Shaping a minibinder against Scheffersomyces Phhb

The target is the Phhb protein from Scheffersomyces, and the binder is a 64-residue miniprotein. All structures and binding effects described here are computed, not measured.

Target sequence: MSKLLGSKVVLEQLKVINSLGKTNRWSLQPLATNNGSSYLTAKYQLKTFKTTWKFLNEVAKTADELRHHPTIETTYNKIDIKLTTHDEENHVTELDLELAKAIEEIYTTKFDKSAS

Starting design: EPVIDPADDPELPPARLRFELEPDPNPGRSYGDAEARLPDRTGRYRLPLTADGLRARIIEVVPQ

Folding the sequences together gives this model.
């Protein structure tokens, strides 16, 4: 019942998440459906292919620990992440926000310029 | 059935990969394996994915 979140709550949580990296990278996007489905998305860019996959492996480890898994698109050193909860008809839930926050924390603490 | 490993093939061009992480349906398998169809070959595309119990289901591979 409380798994589904209204867009207002999601947007407020995204402000918190984005403040971790001082960016606006995480956003909420609608899916083209009639039921209000949506996803969280962010883009990352790292310096090298190797560093990109080090980051992706940390993301995968965290996603497995949370039992919540993203859709990922990667091109060499560029990453596009999409989060939604398929079991909730592709609506954003607290699990999506938790994973988005964890991913942003991984990036800002381990992979930002100070870590390269 | 053949394995396409970017680490073992320096001639493999960069590609745009879109994939979804999912539980591995074949327990005990290594990670990072996904079926791919490239212009010059078909096989299991090995990603440098190290998360245990997960695999990458490749949705799209576009050679760059």
């Amino acid at each position: 019942m409380s798994k589904l979140l209204g867009s207002k709550v999601v947007l407020e949580q995204l402000k918190v998440i984005n403040s971790l990296g001082k960016t606006n990278r995480w956003s909420l996007q609608p899916l083209a459906t009639n039921n209000g489905s949506s996803y969280l998305t962010a883009k990352y860019q790292l310096k090298t292919f190797k560093t990109t996959w080090k980051f992706l492996n940390e993301v995968a480890k965290t996603a497995d620990e949370l039992r919540h898994h993203p859709t990922i698109e990667t091109t060499y050193n560029k990453i596009d992440i999409k989060l939604t909860t398929h079991d909730e008809e592709n609506h954003v839930t607290e699990l999506d926000l938790e994973l988005a926050k964890a991913i942003e924390e991984i990036y800002t603490t381990k992979f930002d310029k100070s870590a390269s | 059935e053949p394995v396409i490993d970017p680490a073992d093939d320096p001639e493999l061009p960069p590609a745009r990969l879109r994939f979804e992480l999912e539980p591995d349906p074949n327990p005990g398998r290594s990670y990072g394996d996904a079926e791919a169809r490239l212009p010059d070959r078909t096989g299991r595309y090995r990603l440098p994915l190290t998360a245990d119990g997960l695999r990458a289901r490749i949705i799209e591979v576009v050679p760059q």

The binder's first strand lies along a target strand, with binder L17, F19 and L21 making backbone hydrogen bonds to target T74, I72 and P70. Binder R16 forms a salt bridge with target E73. On the neighboring target helix, W53 is covered by binder F19, L47, P48 and L49, while binder T50 hydrogen-bonds to N57 and binder L54 rests against A60 and D64. Each variant is made from the running best and compared with it.

Is E20Q something I'd regret ordering, binding-wise?

Result: No, predicted binding improves. Binder E20, in the loop after the first strand, only grazes target P70, T71 and H86. Glutamine is similar in size but neutral, and its amide can donate hydrogen bonds, which may explain its new bonds to T71 and the backbone of H69 and P70. Binder R18 also gains a salt bridge with target E73. E20Q is carried forward.

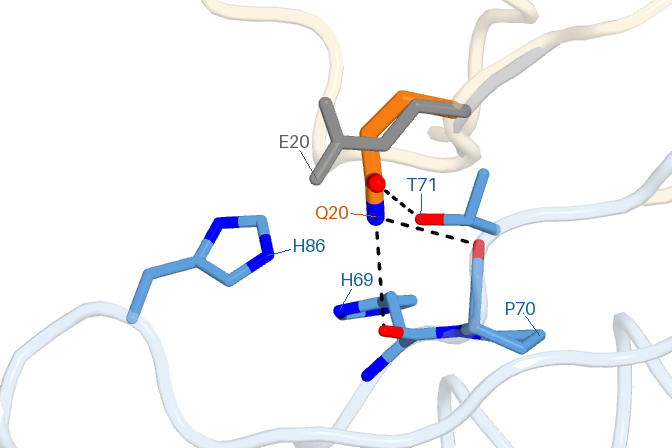
E20Q beside target H69, P70, T71 and H86, with the old side chain gray, the new one orange and target residues blue. Dashes in these pictures mark polar contacts in a single prediction; the discussion ignores those that don't recur across predictions.

Would R16I, L21M and E22S together tighten or loosen the grip on the target?

Result: They are predicted to loosen it greatly, and the variant has no reliable placement. In the running best, binder R16 and E22 make only glancing contact, whereas loop residue L21 nestles against target A60, H69, P70 and I72. Flexible methionine may fit there less well, but the three changes cannot be separated. None is kept.

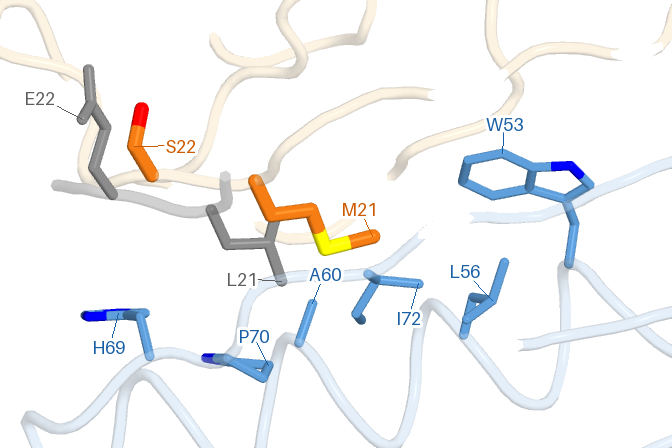
L21M and E22S with target W53, L56, A60, H69, P70 and I72.

Which verdict describes the binding consequence of F19L?

Result: Decline, as modelled. Binder F19 pairs its backbone with target I72 and sets its ring against I72 and W53. With leucine, the binder's position becomes uncertain. Leucine is still hydrophobic, so the broad aromatic ring may be what this site needs. F19 stays.

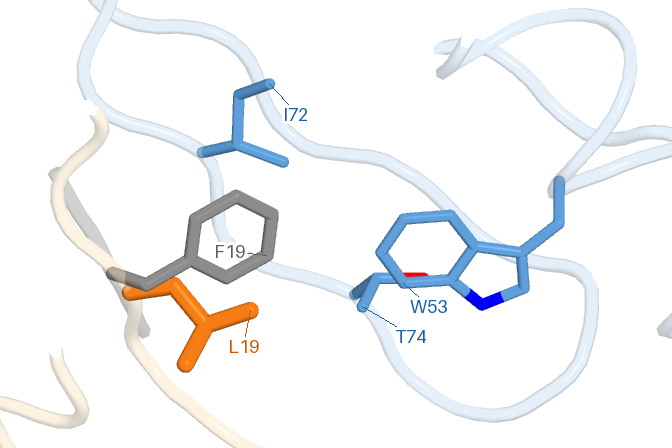
F19L laid onto the earlier design's pose, near target W53, I72 and T74.

How would P13A with P48H change the interaction with the target?

Result: The pair is expected to weaken it, leaving no dependable pose. Binder P13, in the helix, has no lasting target contact. P48, in the third strand, lies against target F49 and W53 and makes a backbone hydrogen bond to N57. A larger, more polar histidine could disturb that fit, though this variant alone cannot show which change is responsible. Both are dropped.

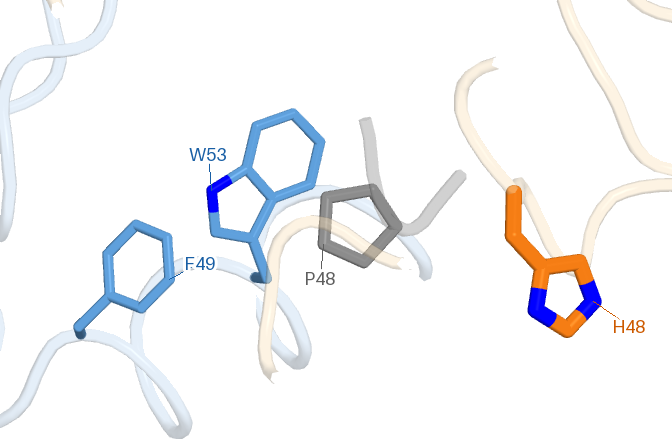
P48H next to target F49 and W53.

Is binding stronger or weaker with P13A alone?

Result: Neither; it is predicted to be about equal. Alanine brushes target F49 and Y76 where proline had no steady contact, and binder L21 slips off target H69. This points to P48H as the likely source of the previous decline. The running best is unchanged.

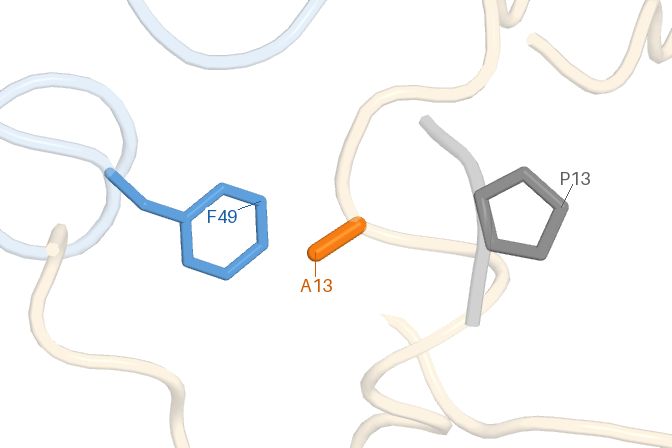
P13A near target F49, with the old binder laid onto the new pose.

Would I regret ordering P48D, as far as binding goes?

Result: Probably; predicted binding gets much worse, and no convincing pose emerges. Aspartate puts a negative charge where binder P48 meets the rings of target F49 and W53. Together with the histidine variant, this suggests that the site, in this pose, prefers a compact nonpolar residue. The change is discarded.

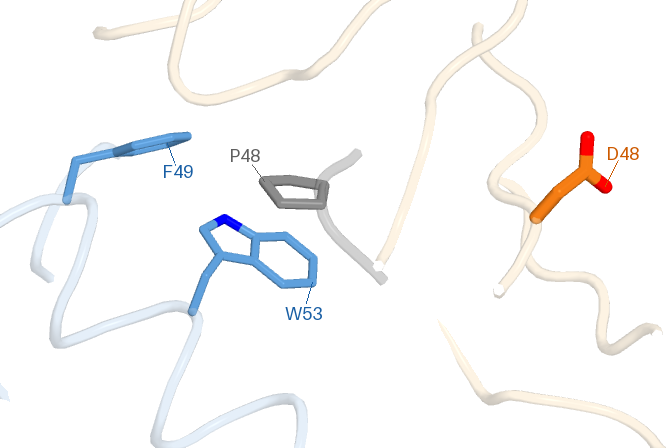
P48D laid onto the earlier design's pose, beside target F49 and W53.

Would G43V tighten or loosen the binder's hold?

Result: Tighten it, by prediction. Neither glycine nor valine at this third-strand position has steady contact with the target, yet the pose shifts. Binder P6 now lies against target W53, D8 forms a salt bridge with K50, and S30 hydrogen-bonds to D64. Meanwhile, binder R18 lets go of target E73, and Q20 loses its bond to the H69 backbone. Valine favors strands and restricts the backbone, so it may act through the binder's own shape. G43V joins the running best.

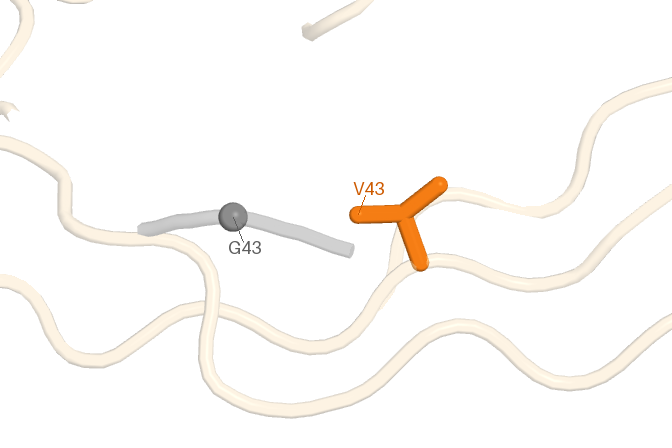
G43V with the old binder laid onto the new pose and no target residue close enough to draw.

What do L12N and S30A together do to binding?

Result: Decline, and a large predicted one, with no trustworthy pose. Binder L12, in the helix, now sits against target W53, and loop residue S30 hydrogen-bonds to D64. Asparagine makes a hydrophobic contact polar, while alanine removes a bonding hydroxyl. Either loss could matter, and neither change is kept.

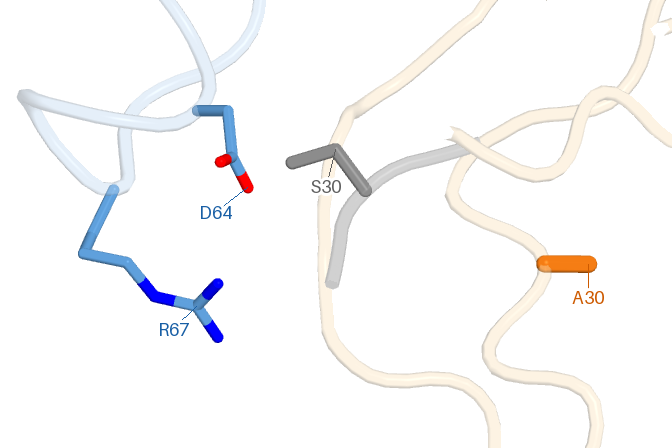
S30A laid onto the earlier design's pose, near target D64 and R67.

How would D8W affect the interaction?

Result: It would weaken it, according to the prediction. Binder D8, in an early loop, has a salt bridge with target K50, and tryptophan finds no steady contact to replace it. The pose moves, pulling binder P6 off target W53 and S30 off D64. New contacts, including binder P14 with target Y76 and R18 with E73, apparently fail to compensate. D8 stays.

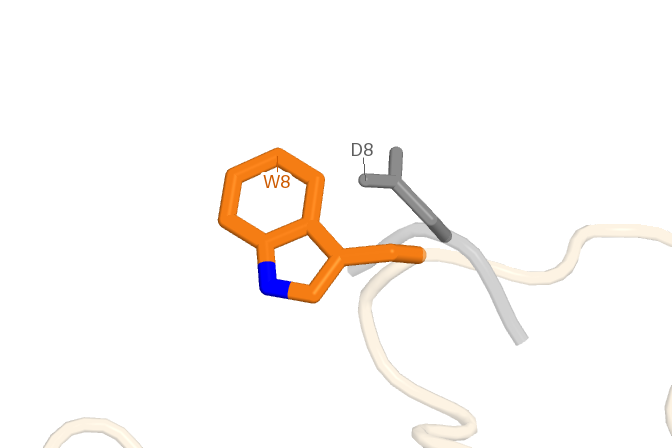
D8W with the old binder laid onto the new pose and no target residue within drawing range.

Which word fits binding with L47Q and L54N, stronger or weaker?

Result: Weaker, by a wide computed margin, and the binder no longer docks reliably. Binder L47, in the third strand, only skims target W53. L54, in the fourth, lies against W53 and A60, with a backbone hydrogen bond to N57. Polar amides plausibly suit this hydrophobic patch poorly and could also unsettle the binder's fold. Their separate effects are unknown, and both are dropped.

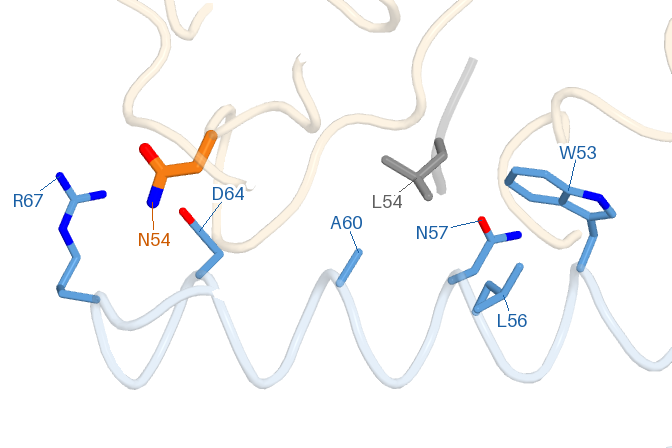
L54N laid onto the earlier design's pose, among target W53, L56, N57, A60, D64 and R67.

Is G28A with R29Y an order I'd regret, binding-wise?

Result: Probably; modelled binding gets worse. Both binder loop residues lightly touch target D64, and neither replacement holds a contact. The pose shifts, losing the links from binder P6 to target W53, D8 to K50 and S30 to D64, although binder R18 and Q20 regain contacts. Losing glycine's flexibility or arginine's charge may reposition the loop. The running best stands.

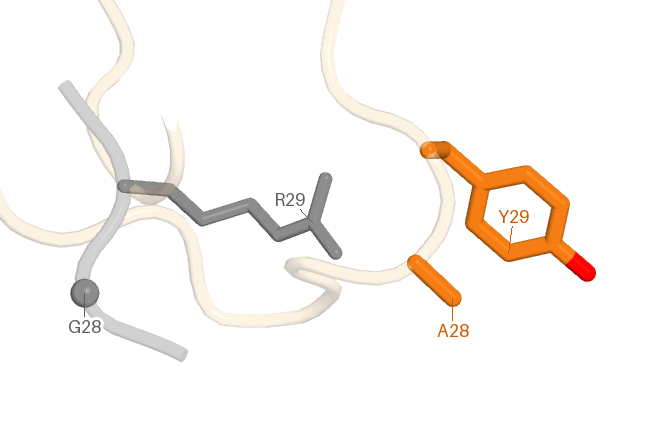
G28A and R29Y with the old binder laid onto the new pose and no target residue near enough to show.

Would P13A, P48H and A51V together tighten or loosen the grip?

Result: They are predicted to tighten it greatly. Binder position 13 now rests against target F49 and Y76, whether it is proline or alanine. Position 48 has no steady contact with either side chain, which may be why histidine is tolerated here despite the earlier decline. In the loop, binder V51 makes a backbone hydrogen bond to target K61 that A51 lacked, and Q20 gains contact with P70 and the H69 backbone. No change can be credited alone, and all three are carried forward.

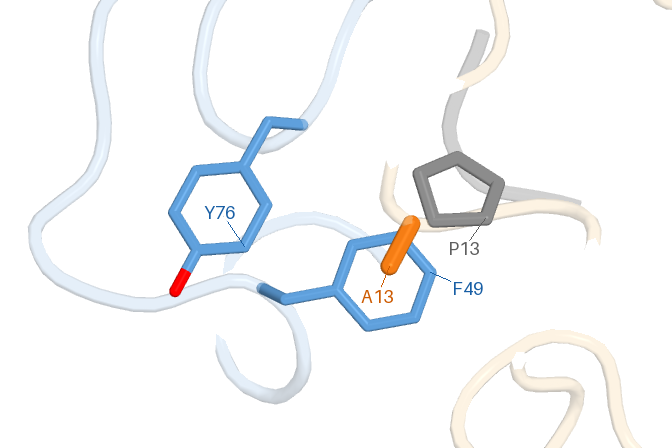
P13A beside target F49 and Y76.

What verdict sums up the effect of F19L with S30D?

Result: Decline, computed to be steep, with the pose left in doubt. Binder F19 lies against target I72, and S30 hydrogen-bonds to D64 and H69. Leucine already fared worse at 19 in an earlier design, and aspartate at 30 would put a negative charge beside D64. Both may contribute, and neither is kept.

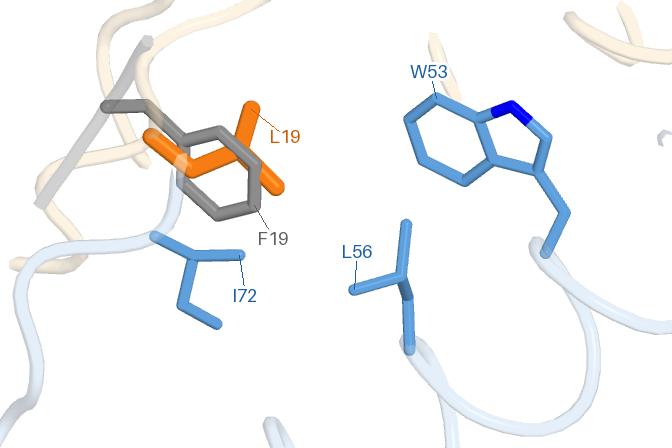
F19L with target W53, L56 and I72.

How would R29V with L54Y alter the interaction?

Result: The pair is expected to weaken it severely. Binder position 29 only grazes target D64 before and after. Tyrosine at 54 keeps leucine's contacts and adds packing against target L56 and N57, while binder A13, R18 and L21 also gain contacts. However, binder Q20 loses its hold on target H69 and P70, and L49 leaves D64. The bulkier ring may displace its neighbors, but the contacts do not clearly explain so large a drop. The variant is set aside.

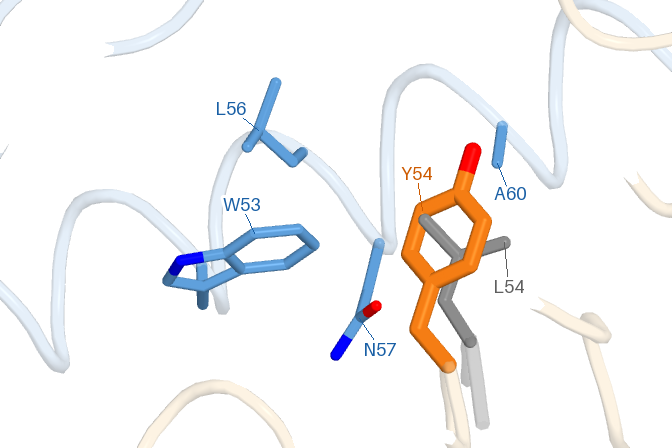
L54Y against target W53, L56, N57 and A60.

Do P14A and Q20R make binding stronger or weaker?

Result: Stronger, as predicted. Binder position 14, in the helix, has no steady target contact either way. Arginine at 20 gives up glutamine's hydrogen bonds but stretches across target H69, P70, T71 and H86. Binder S30 gains packing on target H69, while L17 loses packing on T74. Arginine's reach is a plausible cause, though P14A could help indirectly. Both enter the running best.

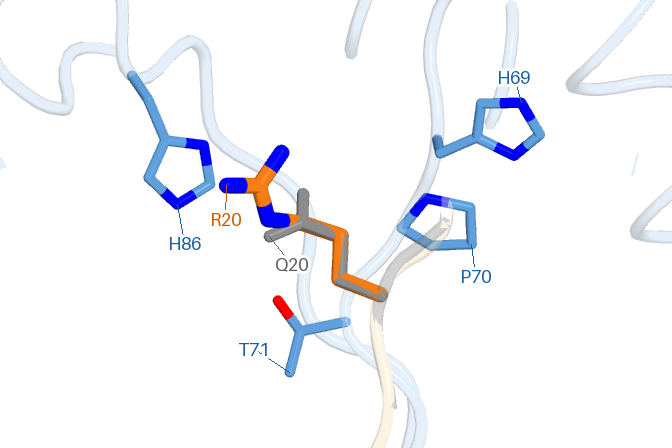
Q20R alongside target H69, P70, T71 and H86.

Would I be sorry to order D24Q, for binding's sake?

Result: Probably; predicted binding gets much worse. Binder loop residue D24 has a backbone hydrogen bond to target R67, whereas glutamine holds no contact. Binder G28 also loses its backbone bond to target D64, although L17 regains packing on T74. Since the lost bonds involve backbone, aspartate may serve to hold the loop in shape. D24 stays.

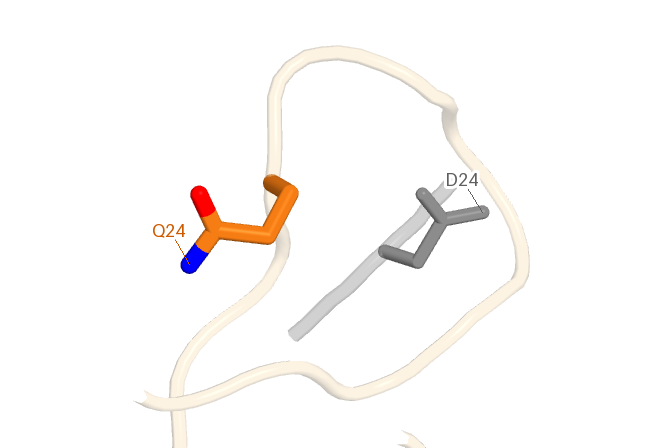
D24Q with the old binder laid onto the new pose and no target residue close enough to appear.

Would L17F with S30L tighten or loosen the hold on the target?

Result: Loosen it sharply, in the model. Phenylalanine at binder 17 keeps the contact with target W53 and the backbone pairing with T74, and adds packing on T74. Leucine at 30 touches target A63 and D64 but loses serine's hydrogen bonds to D64 and H69. Binder R20, L21 and P23 come away from target P70, H69 and R67, respectively, though L21 gains A60. The losses cluster around the loop, suggesting S30L without isolating it. Neither change is kept.

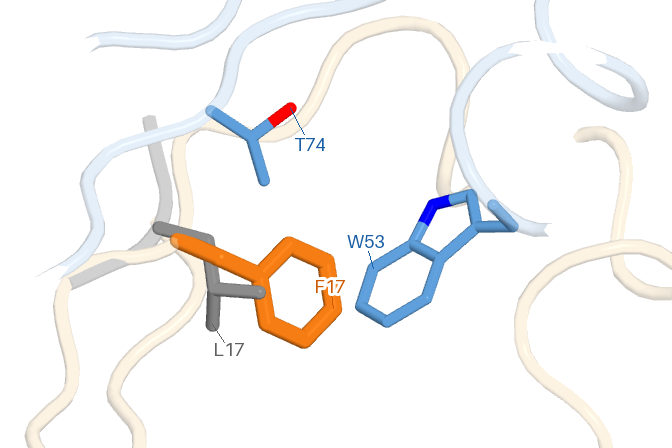
L17F next to target W53 and T74.

The overall best is the design reached with P14A and Q20R. It differs from the start by P13A, P14A, E20R, G43V, P48H and A51V. Its predicted binding is far better than the starting design's, and its interface is modelled with confidence.

Final design: EPVIDPADDPELAAARLRFRLEPDPNPGRSYGDAEARLPDRTVRYRLHLTVDGLRARIIEVVPQ

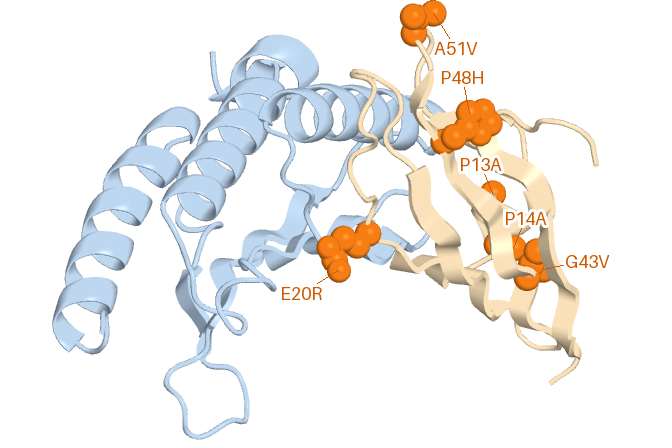
The whole final complex, with the target pale blue, the binder pale orange and side chains that differ from the start as orange spheres.

For this target, the predictions favor a strand that pairs with target I72 and T74 through binder L17 and F19, with an aromatic ring at 19. They favor hydrophobic cover for target W53, supplied by binder P6, A7, L17 and L54, with L49 farther along the helix and A13 against F49 and Y76. Complementary charges flank this surface: binder D8 meets target K50, and R16 and R18 meet E73. At binder 20, glutamine is preferred to glutamate, and the best design places a long arginine across the target's H69 to T71 stretch and H86.

The predictions also favor keeping binder D24, G28 and a small hydrogen-bonding serine at 30, which tie the loop to target R67, D64 and H69. Valine at 43 appears to help without touching the target. They argue against polar residues facing W53, a negative charge beside D64, and added bulk that gains local contact while loosening the loop. Each preference belongs to a particular pose, as position 48 illustrates, so a change is worth reassessing once the binder shifts.